Researcher: The target is an SRPBCC family protein from the Terrabacteria group.

Target sequence: MSPWFERQQVTAQVADDTVHYVSAATVINASRKQVWDFIKPPENSVFLQPDVVRGFRAPGPEGAGEIQVFISIREGVEHVSALEIVEEIPQELAITRTLGGEDPAARGRDFLKDGEGGTTILEHGRYFSLPAEAAVLFDRHEQHYKLFCRQYVERVKAFIEQSQTAARAATGDG

Starting minibinder: STREELRAILRQAGFDDDEVDDILRSSGSLQAIKLYIIRRAAKTGTQAAEDALDRMSDFMEREA

Folding the sequences together gives this model.
């Protein structure tokens, strides 16, 4: 029996928690490839996440097992965070976990599916594990978490659709 | 400063200085910090922790 399994058992005692999911979705006038190619590179996080000034992929695999690093600045103080992609289906799904957090069940989720007329439905969400006594408090404050998911998908939509408008103007009659 | 306000909110929630430093160092977003406060408030059930949670919500709205 490995020590890793024993550490998992101790964590499981603390994680008698229920798993909660909050998300928001929007329809983007672009293909799944176009949406994916914008959200997948960590370098584009500067356009999508508040306070992030740099994102990059650490050396290592791409897709499952990929480590992405983000540098944020708040009031002149740098903060470094990292995530691991734990599951990836290109143009469809990315499941992430934040490295160094205390919530072993916490996951980020990006999900893409075809919408009508060649559009994409983008869903951005977060999983949290919470003890049962925290669920009531979380429910009262859930709107802030849904709002941040909403803001994310709307920023992706705005950047992609504004880029299309600029590109059409540049190649057409302007 | 807004960093000093975050520290005050976390201390009001019941976190000591070392815990505050760890939370601020490990959290990449205000949403993650708020989750720490939710968990502490639920665990302790104190009015101070619930007040800290409301204060954190107000802080996040100003920063939005």
């Amino acid at each position: 029996m490995s020590p890793w399994f024993e550490r998992q058992q101790v964590t499981a005692q603390v994680a008698d928690d229920t798993v909660h999911y909050v998300s928001a979705a929007t329809v983007i006038n672009a293909s799944r490839k176009q949406v994916w190619d914008f959200i997948k590179p960590p370098e584009n996080s500067v356009f999508l996440q508040p306070d992030v000034v740099r994102g990059f992929r650490a050396p290592g695999p791409e897709g499952a097992g990929e480590i992405q690093v983000f540098i944020s600045i708040r009031e002149g103080v740098e903060h470094v965070s990292a995530l691991e992609i734990v599951e990836e289906i290109p143009q469809e799904l990315a499941i992430t976990r934040t490295l160094g957090g205390e919530d072993p069940a916490a996951r980020g989720r990006d999900f893409l599916k075809d919408g009508e007329g060649g559009t994409t439905i983008l869903e951005h969400g977060r999983y949290f594990s919470l003890p049962a006594e925290a669920a009531v408090l979380f429910d009262r404050h859930e709107q802030h978490y849904k709002l941040f998911c909403r803001q994310y998908v709307e920023r992706v939509k705005a950047f992609i659709e504004q880029s299309q408008t600029a590109a059409r103007a540049a190649t057409g009659d302007g | 400063s807004t960093r000093e306000e975050l520290r005050a909110i976390l201390r009001q929630a019941g976190f000591d200085d070392d815990e505050v430093d760890d939370i601020l160092r490990s959290s990449g977003s205000l949403q993650a910090i708020k989750l720490y406060i939710i968990r502490r408030a639920a665990k302790t059930g104190t009015q101070a922790a619930e007040d800290a949670l409301d204060r954190m919500s107000d802080f996040m709205e100003r920063e939005a």

Modeller: All structures and binding changes here come from computer predictions, not from lab measurements.

Researcher: Is p.Leu35Met, in the binder's third helix, predicted to make it stickier toward the target?

Modeller: Yes, likely much stickier. Leu35 packs against the target's Phe128 and Leu130. Methionine keeps Phe128 and the backbone hydrogen bond to Tyr145, and trades Leu130 for packing on Phe138 and Tyr145. Its flexible, unbranched chain probably fits better among these aromatic rings. Nearby, binder Ile38 gains contact with the target's Ala134. This becomes the working design.

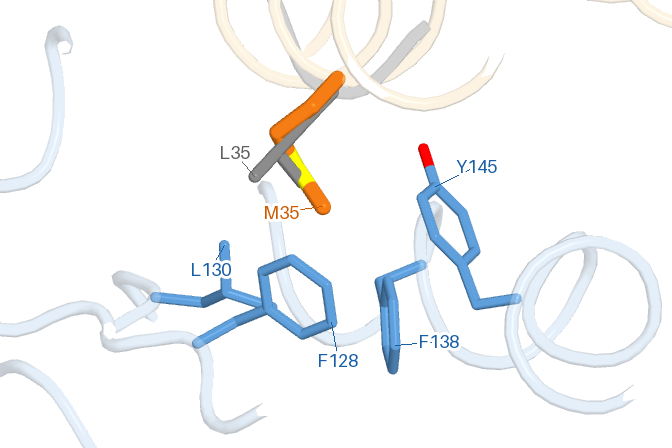
The p.Leu35Met change beside target Phe128, Leu130, Phe138 and Tyr145, with the old side chain gray, the new one orange and target residues blue. In every panel, a dashed line is a polar contact in that particular model; the discussion ignores those that don't recur across predictions.

Researcher: For predicted binding, is p.Gln31Asp, earlier in that helix, an upgrade or a downgrade?

Modeller: A downgrade, so Gln31 stays. Both residues pack on the target's Tyr145 and Phe148 and hydrogen-bond to Tyr145 through their backbone. Aspartate adds a salt bridge to target Arg126, but binder Leu24 loses its backbone hydrogen bond to target His79. The shorter side chain may suit this aromatic surface less well.

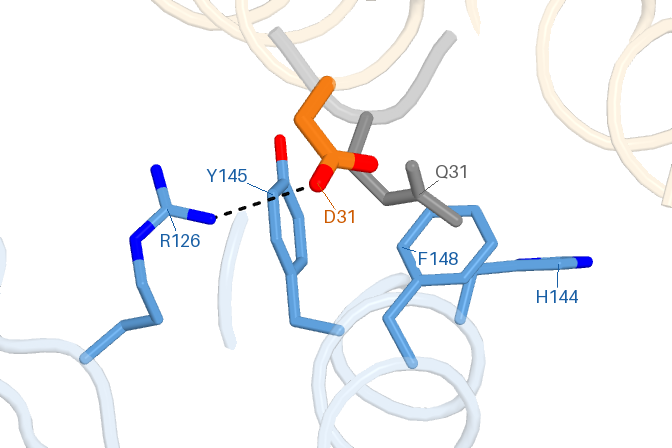
The p.Gln31Asp change with target Arg126, His144, Tyr145 and Phe148.

Researcher: Would one anticipate p.Gln31Glu to bind less well than the working design?

Modeller: No, comparable binding is anticipated. Glutamate has glutamine's length and makes the same contacts with the target's Tyr145 and Phe148. That suggests aspartate's problem is its short reach more than its charge. We keep Gln31.

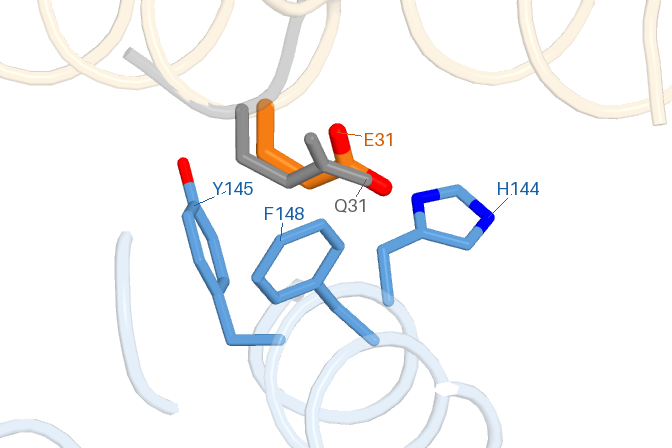
The p.Gln31Glu change with target His144, Tyr145 and Phe148.

Researcher: Is p.Met35Tyr expected to make the binder stickier?

Modeller: No, likely far less sticky. Tyrosine keeps the target's Phe128, but gives up packing on Phe138 and Tyr145 to lie against Leu130 and hydrogen-bond to Asp103 and the Ser129 backbone. Binder Arg39 loses its salt bridge to Asp103, and Ile38 and Met60 each lose packing. The rigid ring apparently cannot fit where methionine does, so Met35 stays.

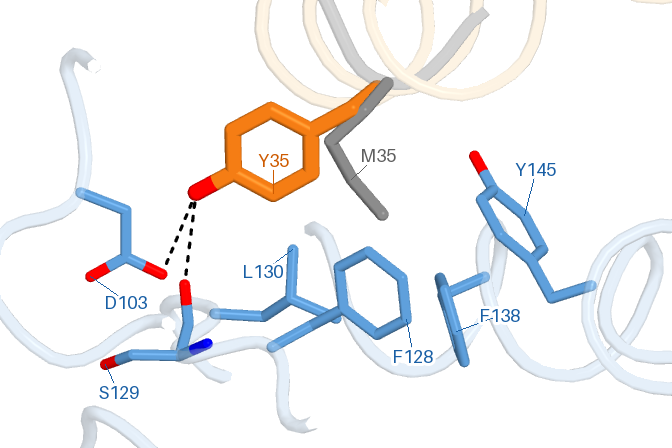
The p.Met35Tyr change with target Asp103, Phe128, Ser129, Leu130, Phe138 and Tyr145.

Researcher: Is p.Met35Lys a predicted upgrade or downgrade?

Modeller: A large downgrade, and we drop it. The binder has no reliable placement, so lysine's contacts are unknown. Although it is flexible like methionine, it would bring a charge among the target's Phe128, Phe138 and Tyr145, and burying an unpaired charge is usually costly.

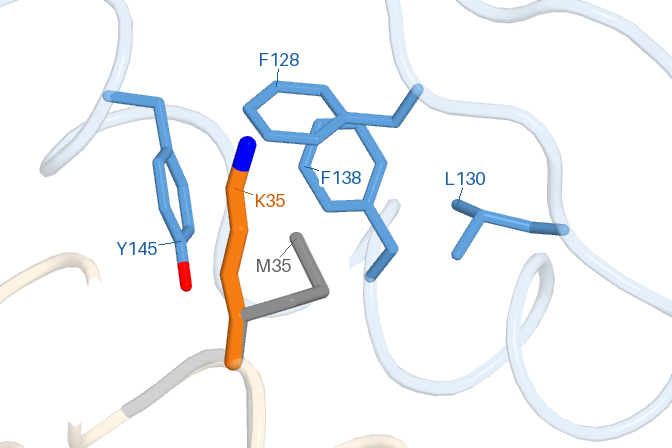
The p.Met35Lys variant laid onto the earlier design's pose, with target Phe128, Leu130, Phe138 and Tyr145.

Researcher: Would one expect weaker binding from p.Lys34Thr with p.Ala42Asn, both in the third helix?

Modeller: Yes, much weaker binding is expected, and neither is kept. Lys34 packs on the target's His141 and Tyr145 and hydrogen-bonds to His141 and His144, while Ala42 rests against Glu133 and Ala134. The variant's position on the target is uncertain. Threonine may be too short or asparagine too bulky, but this design cannot separate them.

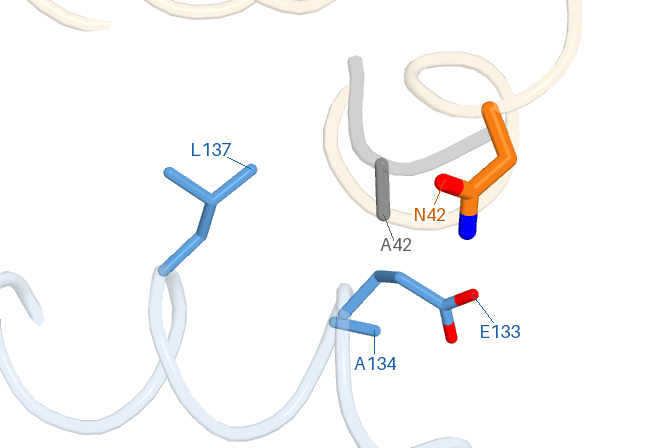
The p.Ala42Asn change laid onto the earlier design's pose, with target Glu133, Ala134 and Leu137.

Researcher: In the fourth helix, are p.Glu50Arg and p.Ser57Arg together predicted to make the binder stickier?

Modeller: No, likely far less sticky, so both are dropped. Glu50 forms a salt bridge with the target's Arg140, and Ser57 hydrogen-bonds to His141. No dependable binding pose emerges for the variant. Arginine at 50 could repel Arg140, and arginine at 57 could crowd the interface. Either or both may be responsible.

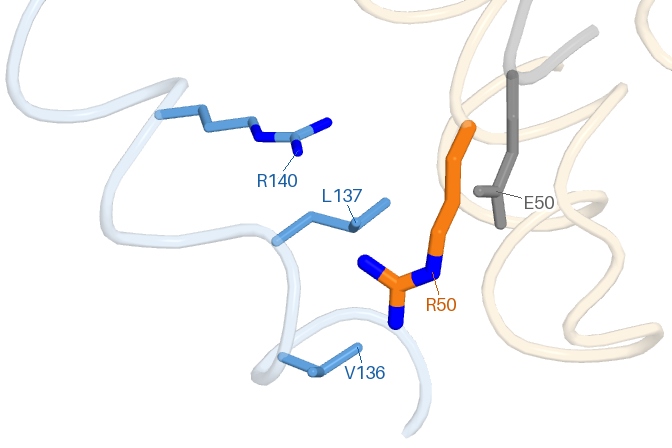
The p.Glu50Arg change with target Val136, Leu137 and Arg140.

Researcher: Is p.Gly28Glu, in the loop before the third helix, an upgrade or a downgrade for modelled binding?

Modeller: Neither; a sideways move. Gly28 only grazes the target's Arg74, whereas glutamate forms a salt bridge with Arg126. Pairing the charges may do no more than repay the cost of taking them from water. Gly28 stays.

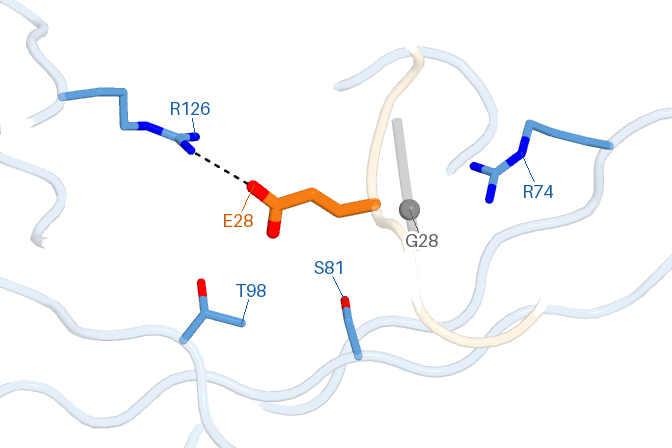
The p.Gly28Glu change with target Arg74, Ser81, Thr98 and Arg126.

Researcher: Would one anticipate p.Ala42Gly to bind less well than the working design?

Modeller: No, one would anticipate better binding. Alanine packs on the target's Glu133 and Ala134, while glycine just brushes them and Leu137. Binder Arg39 gains packing on target Leu130. Glycine usually destabilizes a helix, but here removing the methyl group may let the surfaces settle together. Gly42 joins the working design.

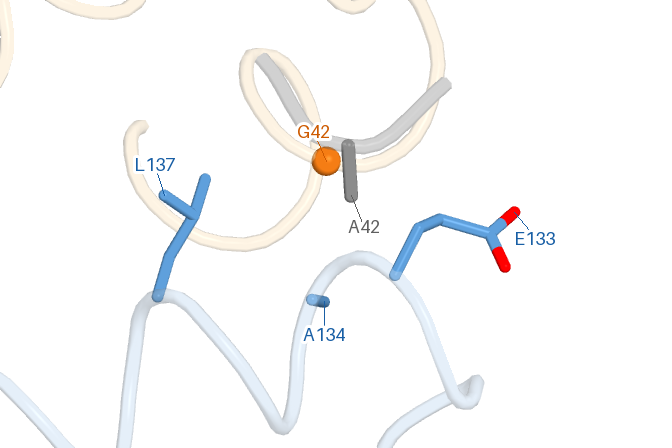
The p.Ala42Gly change with target Glu133, Ala134 and Leu137.

Researcher: Is p.Gly42His predicted to make the binder stickier?

Modeller: No, likely much less sticky, and the binder cannot be placed with confidence. Where glycine lightly touches the target's Glu133, Ala134 and Leu137, there is probably no room for a ring. That fits glycine doing better than alanine, and we keep Gly42.

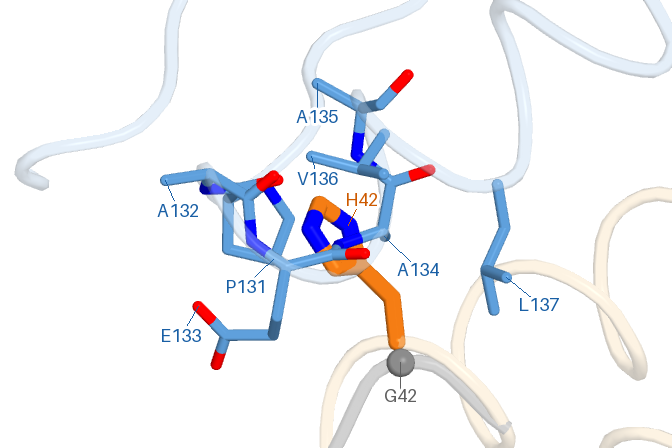
The p.Gly42His variant laid onto the earlier design's pose, with target residues Pro131 through Leu137.

Researcher: For predicted binding, is p.Arg3Asn, in the first helix, an upgrade or a downgrade?

Modeller: An upgrade, which we carry forward. Arg3 packs on the target's Val77 and hydrogen-bonds to Glu75 through its backbone. Asparagine keeps that bond, packs on Glu75 instead, and hydrogen-bonds to the backbone of target Arg74. Binder Ser1 also gains a hydrogen bond to Glu75, and Glu61 one to target His144. A short polar side chain seems to let the helix tip nestle against the Glu75 loop.

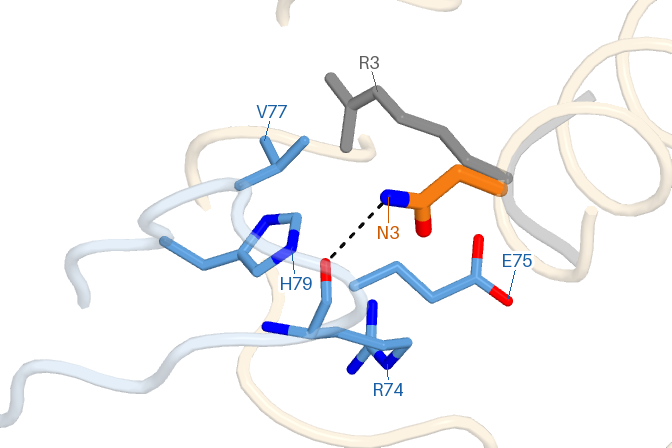
The p.Arg3Asn change with target Arg74, Glu75, Val77 and His79.

Researcher: Would one expect p.Leu6Glu, in the first helix, plus p.Glu50Leu to weaken binding?

Modeller: Yes, far weaker binding is expected, with no trustworthy pose, so neither stays. Leucine at 50 cannot form the salt bridge to the target's Arg140. Leu6 scarcely meets target Arg74, but may support the binder's own fold, which a charge could disturb. The loss cannot be assigned to one change.

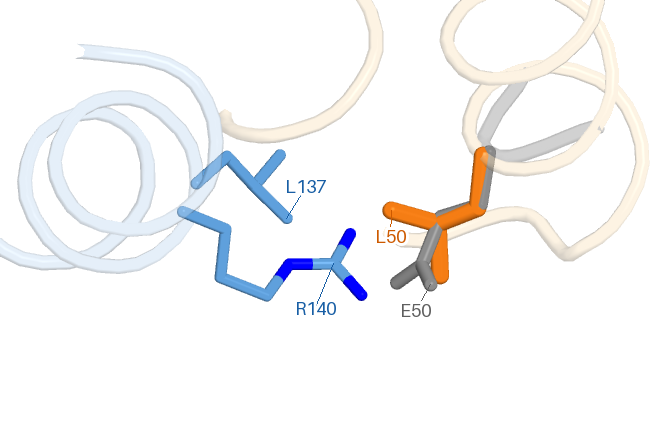
The p.Glu50Leu change laid onto the earlier design's pose, with target Leu137 and Arg140.

Researcher: Near the binder's C-terminus, are p.Glu61Asp and p.Glu63Ala together expected to make it stickier?

Modeller: Yes, likely stickier, and both enter the working design. Asp61 hydrogen-bonds to the target's His144 just as Glu61 does, and position 63 has no lasting target contact with either residue. Binder Lys34 even loses a hydrogen bond to target His141. The contacts do not explain this gain or show which change provides it.

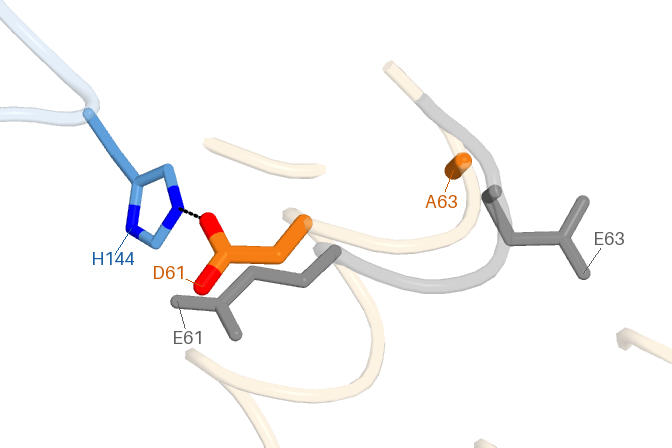
The p.Glu61Asp and p.Glu63Ala changes with target His144.

Researcher: Is p.Tyr36Arg with p.Gly42Ala, both in the third helix, a predicted upgrade or downgrade?

Modeller: A downgrade, so Tyr36 and Gly42 stay. Arginine keeps tyrosine's packing on the target's Glu102 and adds a salt bridge to it. Alanine again presses on Glu133 and Ala134, and binder Arg39 loses contact with target Leu130. This reverses the earlier glycine change, which makes alanine the likelier cause, though arginine's own effect is unknown.

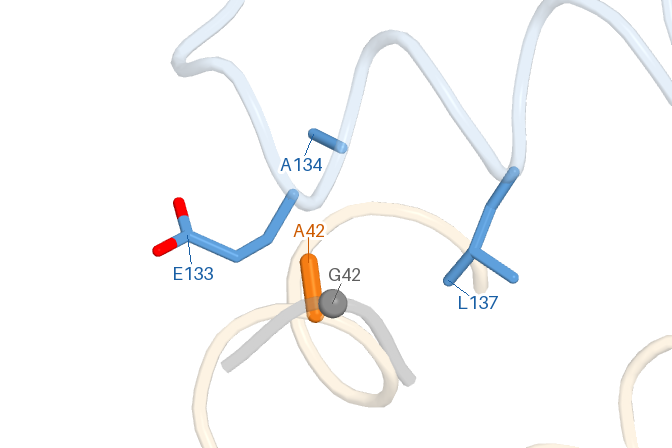
The p.Gly42Ala change with target Glu133, Ala134 and Leu137.

Researcher: Would one anticipate p.Gln31Trp with p.Ser57Asn to bind less well than the working design?

Modeller: Yes, much weaker binding is anticipated, and we keep neither. Tryptophan extends its packing beyond the target's Tyr145 and Phe148 to Arg126 and Phe128, but loses the backbone hydrogen bond to Tyr145. Asn57 trades serine's hydrogen bond to target His141 for packing on His144. Binder Met35 loses Phe138 and its own bond to Tyr145, and Lys34 stops packing on His141. Despite new packing by Glu50 and Met60, the added bulk at one or both sites seems to unseat the third helix.

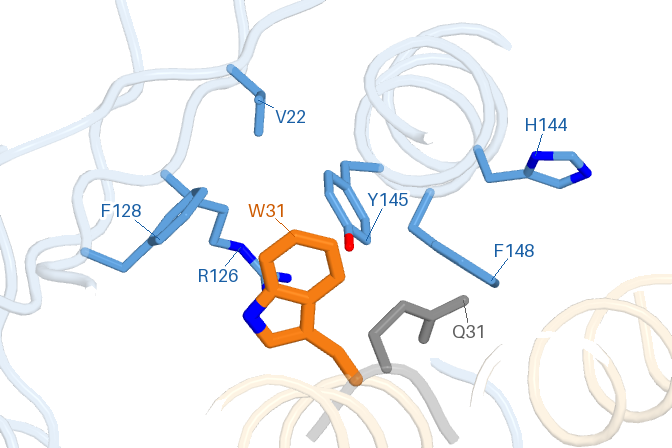
The p.Gln31Trp change with target Val22, Arg126, Phe128, His144, Tyr145 and Phe148.

Researcher: On the present working design, is p.Gln31Glu predicted to make the binder stickier?

Modeller: No, likely unchanged. Glutamate again preserves the packing on the target's Tyr145 and Phe148 and the backbone hydrogen bond to Tyr145. The site seems to accept an amide or an acid of this length. Gln31 remains.

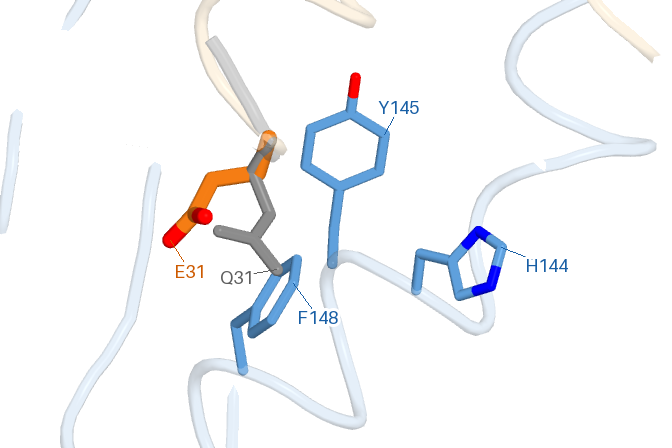
The p.Gln31Glu change beside target His144, Tyr145 and Phe148.

Researcher: For computed binding, is p.Leu6Phe an upgrade or a downgrade?

Modeller: A large downgrade, with no convincing placement of the binder. Leu6 hardly touches the target's Arg74, so its target contacts explain little. The larger ring might disturb the binder's own packing or shift the first helix. We keep Leu6.

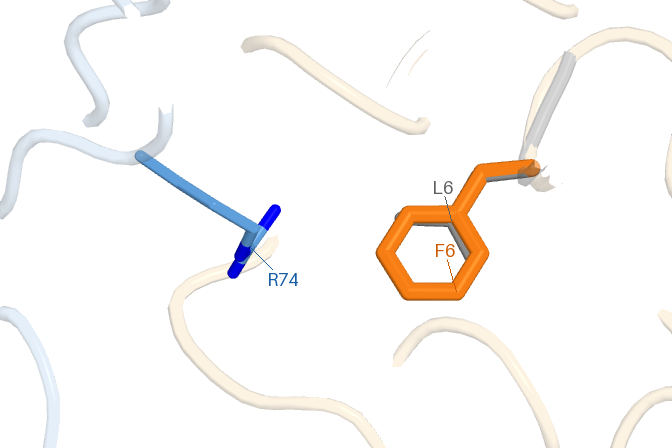
The p.Leu6Phe variant laid onto the earlier design's pose, with target Arg74.

Researcher: Would one expect weaker binding from p.Ala8Ser, in the first helix, together with p.Lys34Phe?

Modeller: No, one would expect better binding, and both are carried forward. Phenylalanine gives up lysine's hydrogen bonds to the target's His141 and His144 and packs against both histidines and Tyr145, a plausible setting for an aromatic ring. Binder Ser57 gains a hydrogen bond to His144 as Asp61 loses its own. Neither alanine nor serine at 8 steadily contacts the target, so Phe34 is the more obvious explanation, but it is not tested alone.

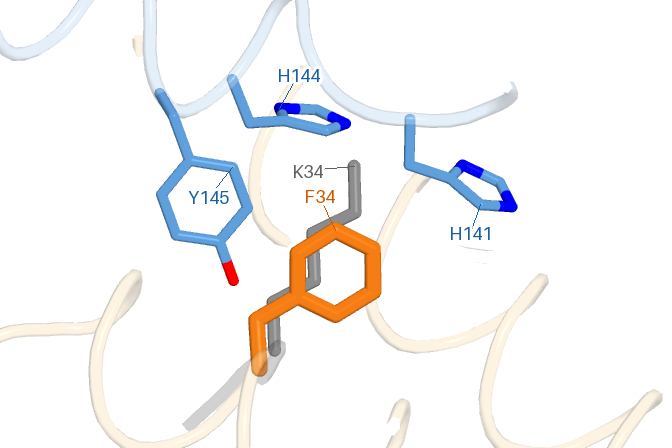
The p.Lys34Phe change with target His141, His144 and Tyr145.

Researcher: Is p.Gln31Ser expected to make the binder stickier?

Modeller: No, likely less sticky, so Gln31 stays. Serine still touches the target's Tyr145 but loses Phe148, and binder residues 31 and 35 both lose their backbone hydrogen bonds to Tyr145. Binder Leu30 picks up Phe148, and Phe34 shifts from target His144 to Phe138, without making up the loss. Like aspartate, serine is probably too short.

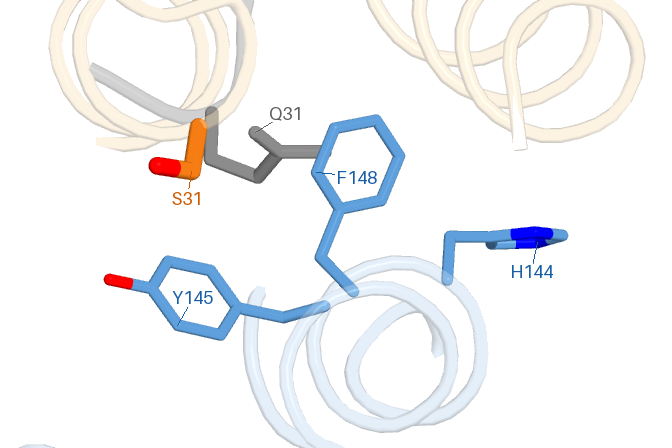
The p.Gln31Ser change with target His144, Tyr145 and Phe148.

Researcher: Which design is best overall?

Modeller: The one combining p.Arg3Asn, p.Ala8Ser, p.Lys34Phe, p.Leu35Met, p.Ala42Gly, p.Glu61Asp and p.Glu63Ala. It has a confidently modelled interface and is predicted to bind far better than the starting design.

Final sequence: STNEELRSILRQAGFDDDEVDDILRSSGSLQAIFMYIIRRAGKTGTQAAEDALDRMSDFMDRAA

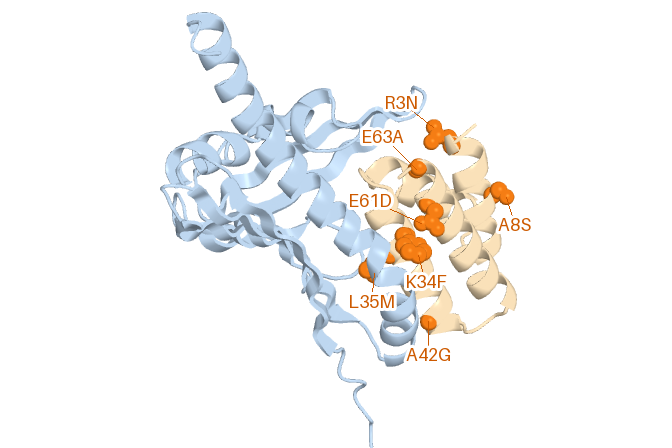
The final complex, with the target pale blue, the binder pale orange and the side chains that differ from the start as orange spheres.

Researcher: What does this target want from a binder?

Modeller: The predictions favor a closely fitted third helix against the target's aromatic patch. Binder position 35 does best with flexible, nonpolar methionine among Phe128, Phe138 and Tyr145, with Ile38 packing alongside. Position 31 favors the length of glutamine or glutamate against Tyr145 and Phe148, and position 42 favors glycine opposite Glu133 and Ala134. Phenylalanine at 34 appears to suit the target's histidines, though that evidence comes from a paired change.

Around this center, the predictions favor asparagine at binder position 3, which joins Ser1 and Thr2 in gripping the target's Glu75 loop. The best design also pairs binder Arg39 with target Asp103 and binder Glu50 with target Arg140, packs Leu53 on target Leu137 and His141, and sets Ser57 and Met60 against His144. None of those five positions is changed alone, so their needs are less certain.

The predictions disfavor lysine or tyrosine at 35, short side chains at 31, bulk at 42 and phenylalanine in place of Leu6. Added salt bridges bring no predicted gain in these designs, so the predictions favor getting the fit of each side chain settled before adding charge pairs.